Mutating a nanobody against a helix-turn-helix regulator

The target is a helix-turn-helix transcriptional regulator from an unclassified Methanosphaera.

Target sequence: MKRDDEIFENWGGPDCPIDATLELIGRKWVIAIIRDMFLGCKHFNEFKKNKRNLSNSVLSDTLKFMEEQGLIEKKVSDNNSRHNTEYYLTEKAKKLNVIIYDMLLYGLDVLNCDYDKIDDFQNRMKKGYGELLKIE

Starting nanobody, numbered sequentially along the chain: QVQLVESGGALVQPGGSLRLSCAASGFTSRILMMRWYRQAPGKEREWVAGMNALLGYPSYEDSVKGRFTISRDDARNTVYLQMNSLKPEDTAVYYCNVEAARDYWGQGTQVTVSS

The two are predicted to dock like this:
């Protein structure tokens, strides 16, 4: 029977569950795009809102990576039209909802994201995102 | 019974303007997205503009950006598409689409841009 100190010796690297998750969602924009898809976005230009440094080539590469990793599915209405391409979350990606919600809580509680301009902002954000991310 | 009723389609000269309306009723689930699509004769239906229901952020297909504006009136449950600087290539049947638990479509309204 292994002791706890033996299990955590040299913990890290590609077999570490945390590092494995970081390889998936630690790529820039991945979590932001998944958040947007929970909000209903599915067309290429719908993902570009409020992402100032997101070029078309970076967005295209990111969506390709997410498809290759099984986070999204691409549906193409014909063989040559990217403006009719739609992107949908897979069941694998939908399980990231709790992580995205905890990121919201951290932003609200620790980073003091700019919420003092609106009455009851924290409660409205927690309730709204709780519903959209299907928490509980 | 979900209903989407489009109106405002017309014949207009190049350079003109139109405002399309889509009155939505009967929804029992949260609306996620409100979108406009169009379909020209012999072509596939294509996405034109969209608006996230919670945050109200608009987005546009590149060919209409700067000319078309999507907006809404929450009090009337109505989505609008303001179309300015219309071109003959904007000629199409325009469809209102609302995404909630599933996609709902209106019947379409004809826009014709011609001399």
């Amino acid at each position: 029977m292994k002791r706890d100190d033996e299990i955590f010796e040299n913990w890290g690297g590609p077999d570490c569950p945390i590092d494995a998750t970081l390889e998936l969602i630690g790529r820039k924009w991945v979590i932001a795009i998944i958040r947007d898809m929970f909000l209903g976005c599915k067309h290429f230009n719908e993902f570009k809102k409020n992402k100032r440094n997101l070029s078309n080539s970076v967005l295209s590469d990111t969506l390709k990576f997410m498809e290759e990793q099984g986070l999204i599915e691409k549906k193409v209405s014909d063989n040559n039209s990217r403006h009719n391409t739609e992107y949908y979350l897979t069941e694998k990606a939908k399980k990231l909802n709790v992580i995205i919600y905890d990121m919201l809580l951290y932003g609200l509680d620790v980073l003091n994201c700019d919420y003092d301009k609106i009455d009851d902002f924290q409660n409205r954000m927690k309730k709204g995102y709780g519903e959209l991310l299907k928490i509980e | 019974q979900v209903q989407l009723v489009e109106s405002g389609g017309a014949l207009v000269q190049p350079g003109g303007s139109l405002r399309l309306s889509c009155a939505a009723s009967g929804f029992t689930s949260r609306i996620l997205m409100m979108r406009w699509y169009r379909q020209a004769p012999g072509k596939e239906r294509e996405w034109v503009a969209g608006m996230n229901a919670l945050l109200g952020y608009p987005s546009y297909e590149d060919s209409v950006k700067g000319r078309f504006t999507i907006s809404r009136d929450d009090a009337r449950n109505t989505v609008y598409l303001q179309m300015n600087s219309l071109k003959p290539e904007d000629t199409a049947v325009y469809y209102c689409n609302v995404e909630a638990a599933r996609d709902y479509w209106g019947q379409g309204t004809q826009v014709t841009v011609s001399s």

All structures and binding effects here are computed, not measured.

1. Q: Would S59E, in the nanobody's CDR2, be a step backward? A: Yes, predicted binding worsens. S59 rests against the target's E46, so a glutamate may bring two negative charges together. The mutant's placement is too uncertain to confirm that.

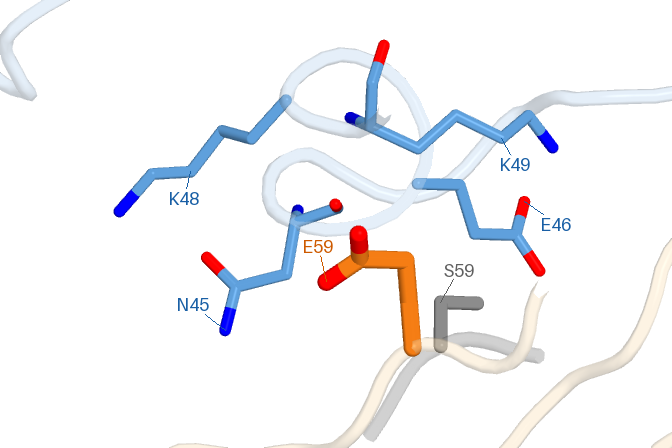
S59E near the target's E46 and K49, with the old side chain gray, the new one orange and target residues blue. Here and below, any dashes link polar atoms that lie close in one sampled model; a bond that most other predictions lack is treated as absent in the text.

2. Q: With R35K in CDR1, would the nanobody hold on more firmly? A: No, far less firmly, by prediction. R35 forms a salt bridge with the target's E46, hydrogen-bonds to the G40 backbone and lies against K42 and H43. The mutant has no reliable pose. Lysine keeps the charge, but probably cannot replace arginine's broad, branched bonding group.

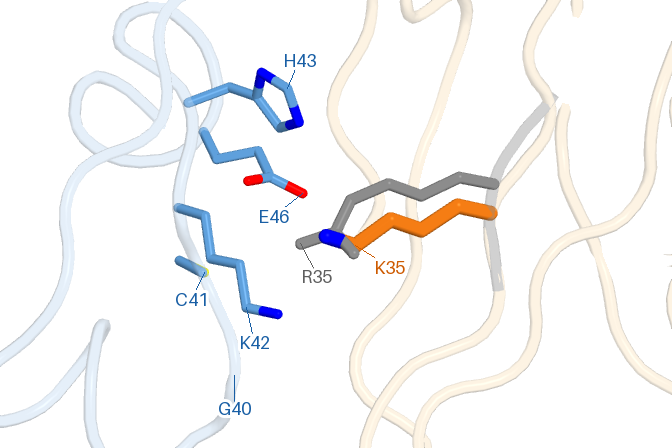
R35K beside the target's G40, K42, H43 and E46.

3. Q: How does E99D, in CDR3, look for binding? A: Promising: predicted binding improves. E99 grazes the target's G40 and K42, while the shorter aspartate grazes only G40. These faint contacts don't explain the gain. The mutant becomes the incumbent, the best design so far and the base for further mutations.

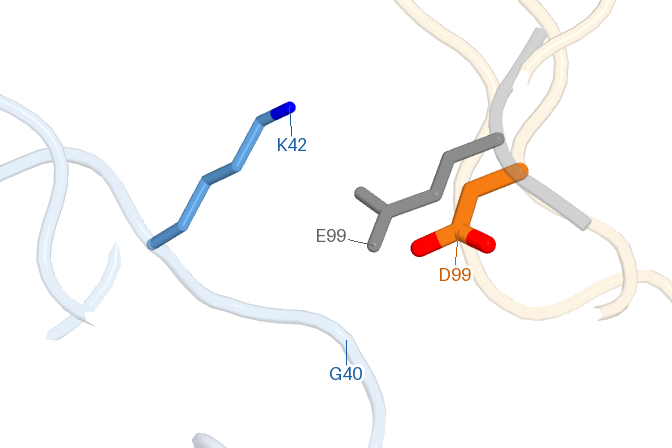
E99D near the target's G40 and K42.

4. Q: Would a mutant with L55I, Y57L, S59T and D99T be preferred over the incumbent? A: No, the incumbent is predicted to bind far better. L57 still meets the target's K49 and N50 but lacks tyrosine's hydrogen bond to N50. I55 and T99 lose their predecessors' light contacts. T59 reaches K49 as well as E46, and the nanobody's P58 gains a backbone hydrogen bond to K49. No single mutation can be blamed.

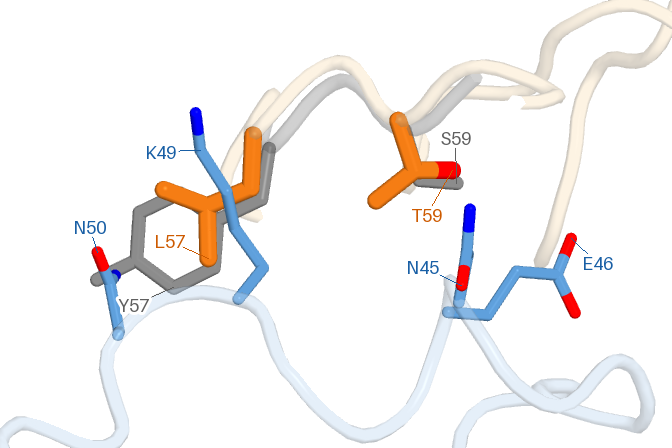
S59T and Y57L beside the target's E46, K49 and N50.

5. Q: Do L32F, L54I, L55I and Y57F together weaken binding? A: Yes, the predicted loss is large. All three leucines brush the target's L39, and Y57 hydrogen-bonds to N50 through a hydroxyl that phenylalanine lacks. Losing that bond or reshaping the hydrophobic surface could matter, but no dependable pose emerges to show which.

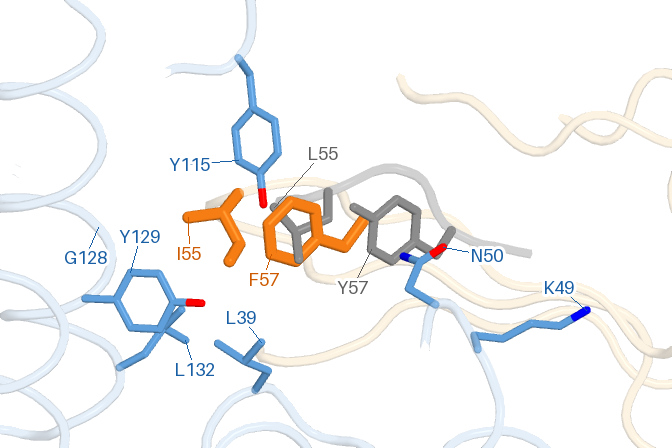
Y57F and L55I with the target's L39, K49, N50 and L132.

6. Q: How would D99G change the interaction? A: It is predicted to weaken it greatly. The faint contact with the target's G40 goes, as does a hydrogen bond from framework E44 to the target's N79 backbone. Glycine may loosen CDR3, an indirect effect that the contacts alone cannot establish.

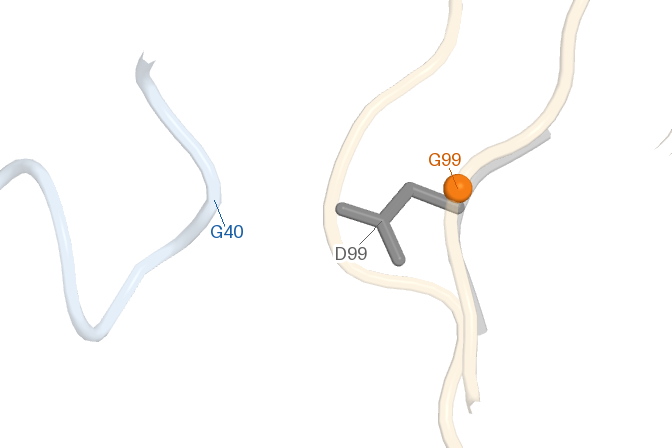
D99G near the target's G40.

7. Q: Would R35H be a step backward? A: Yes, a large one in the model. Histidine still touches the target's H43 and hydrogen-bonds to E46, but the salt bridge and the bond to G40 vanish. New contacts, from the nanobody's Y37 to the target's E86 and from L54 to L132, don't compensate. Together with R35K, this suggests the site needs arginine's combination of reach, charge and hydrogen bonding.

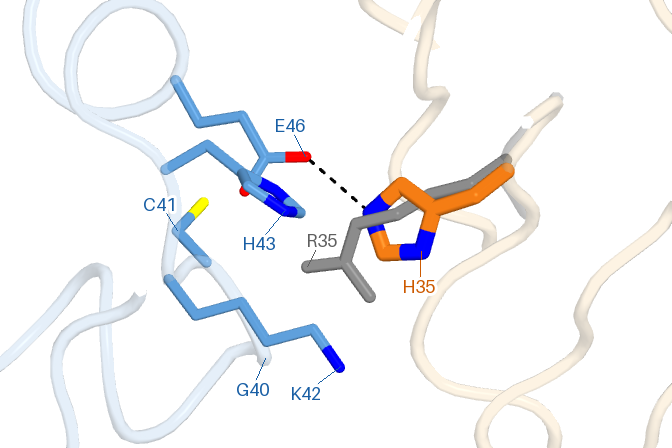
R35H beside the target's G40, K42, H43 and E46.

8. Q: With R30Y, G50R, N52S and D99N, would the nanobody grip more firmly? A: No, the computed grip is far weaker. Tyrosine cannot keep R30's salt bridge with the target's E131, serine may fall short of N52's hydrogen bond to the L39 backbone, and arginine adds bulk where G50 skims E46. With no trustworthy pose, these remain possibilities.

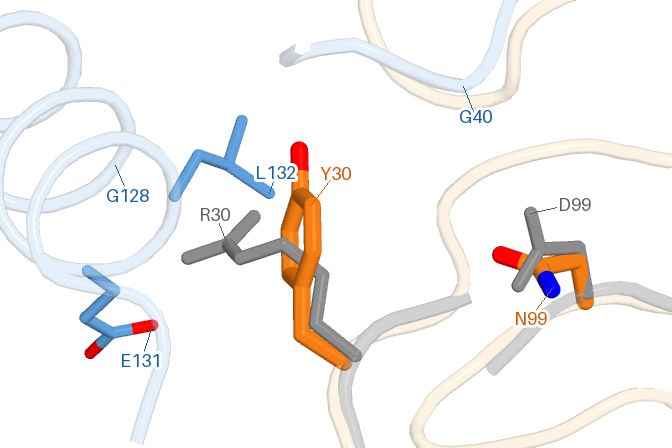
R30Y and D99N, laid onto the earlier design's pose, with the target's G40, E131 and L132.

9. Q: How does S59R look for binding? A: Poor; predicted binding deteriorates sharply. Arginine might seem a natural partner for the target's E46, which S59 touches, yet the mutant finds no convincing placement. Since both charges fare badly here, the spot probably suits a small, neutral side chain.

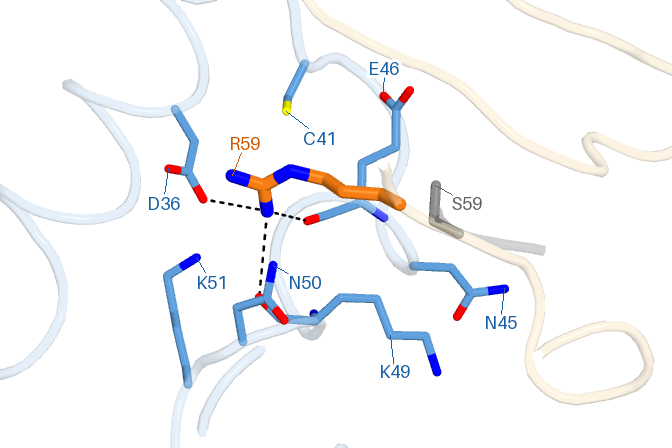
S59R near the target's E46, K49 and K51.

10. Q: Would the L32Q, G50I, S59E and D103E mutant be preferred? A: No, the model strongly favors the incumbent. E59 forms a salt bridge with the target's K49 and a hydrogen bond to N50, and I50 meets E46. In CDR3, E103 keeps the K42 salt bridge and bonds to H43, but approaches the like-charged E86. Meanwhile, Q32 loses touch with the target, R35 comes off H43, and framework Y60 and D62 lose their hydrogen bonds to N45. The new contacts may come at the expense of more valuable ones.

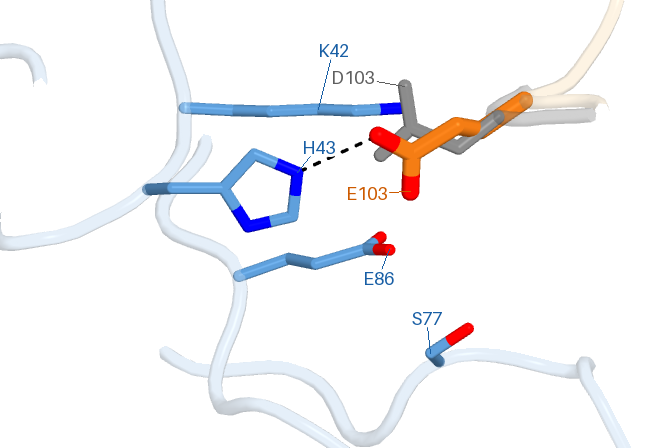
D103E with the target's K42, H43 and E86, the old binder laid onto the new pose.

11. Q: Does L54F, in CDR2, weaken binding? A: No, it is predicted to strengthen it. Leucine only skims the target's L39 and L132, whereas phenylalanine settles against M125, G128, Y129 and L132. The ring probably covers more of this largely hydrophobic helical surface, where G128's lack of a side chain leaves room. This mutant is the new incumbent.

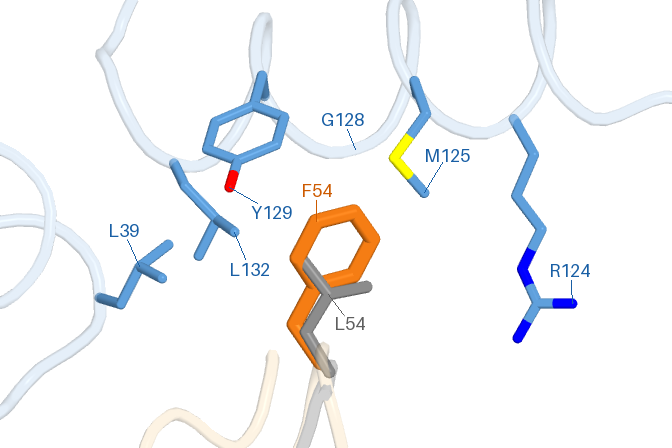
L54F against the target's M125, G128, Y129 and L132.

12. Q: How would L32P, G50T, Y57K and S59Q change the interaction? A: They would weaken it greatly, by prediction. In the incumbent, L32 touches the target's G40, Y57 touches N50, and G50 and S59 sit by E46. Proline could distort CDR1, and lysine puts a positive charge near the target's K49, but the pose is too uncertain to identify a cause.

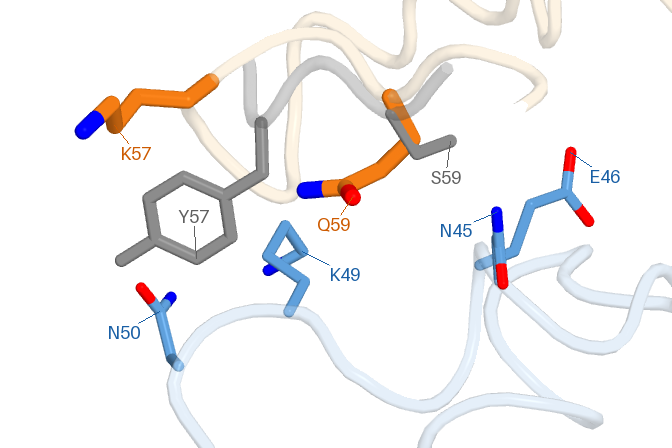
S59Q and Y57K near the target's E46, K49 and N50.

13. Q: Would N52Q, in CDR2, be a step backward? A: No, the prediction is more like standing still. Asparagine hydrogen-bonds to the target's L39 backbone, while the longer glutamine leans against L39 instead. The trade appears roughly even, and the incumbent stays.

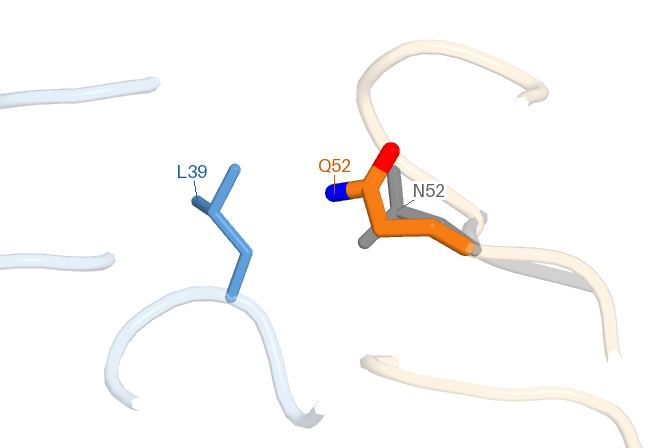
N52Q beside the target's L39.

14. Q: With L32I, N52Q, P58T and A101D, would the nanobody hold on more firmly? A: Yes, more firmly in the model. Position 32 shifts from the target's G40 to the hydrophobic L132, and Q52 now both touches L39 and bonds to its backbone. T58 grazes K49 as proline did, and position 101 still makes no lasting contact. Framework E44 and R45 lose contacts with the target's N79 and N84. Better packing around L39 and L132 may explain the gain, but N52Q alone was neutral and the others are untested singly. All four carry forward.

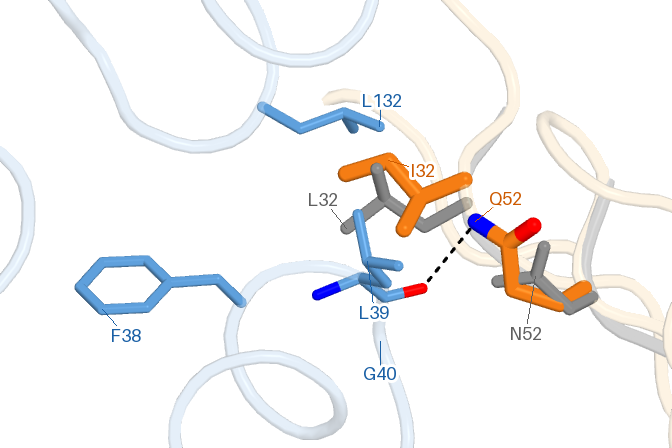
L32I and N52Q with the target's L39, G40 and L132.

15. Q: How do R35H, F54Y, Y57T and T58S look together? A: Poor; predicted binding falls steeply. H35 again gives up the salt bridge with the target's E46 and the bond to G40. Y54 bonds to the R124 backbone but leaves M125, and T57 loses N50. S58 gains a backbone bond to K49, and the framework adds bonds to N84 and E86. R35H was very damaging alone, so it is the likeliest cause, though the others may contribute.

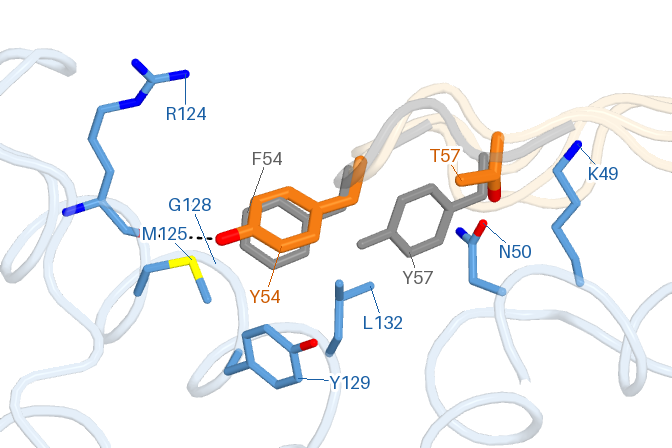
F54Y and Y57T with the target's K49, N50, R124, M125 and L132.

The best design is mutant 14, carrying L32I, N52Q, L54F, P58T, E99D and A101D. It is predicted to bind far better than the starting nanobody, with a confidently modelled interface.

Final sequence: QVQLVESGGALVQPGGSLRLSCAASGFTSRIIMMRWYRQAPGKEREWVAGMQAFLGYTSYEDSVKGRFTISRDDARNTVYLQMNSLKPEDTAVYYCNVDADRDYWGQGTQVTVSS

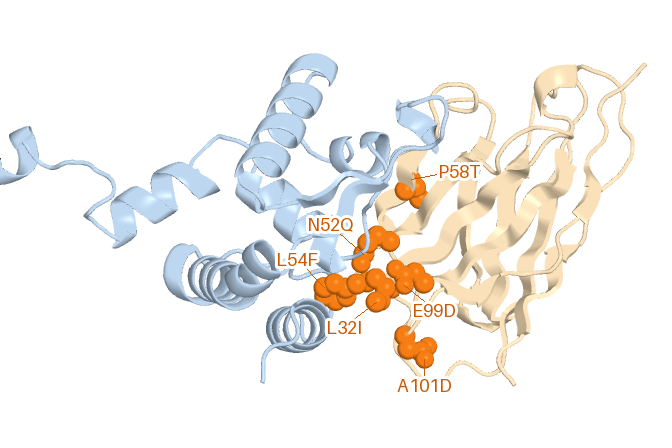
The final complex, with the target pale blue, the nanobody pale orange and side chains that differ from the start as orange spheres.

What does this target want? The predictions favor arginine at nanobody position 35, linking the target's G40 and E46, and phenylalanine at 54, covering the helical patch from M125 to L132. Around these, the best design has hydrophobic I32 against L132, R30 paired with E131, an amide at 52 bonding to L39, and Y57 against K49 and N50. The framework contributes too: Y37 and W47 meet the target's H43, Y60 and D62 bond to N45, and the nanobody's E46 bonds to H83.

The predictions also favor small serine at 59 and aspartate at 99, despite the latter's scant contact. They argue against lysine or histidine at 35, long charged side chains at 59, and glycine at 99. Every mutant replacing Y57 also fares badly, though none changes it alone.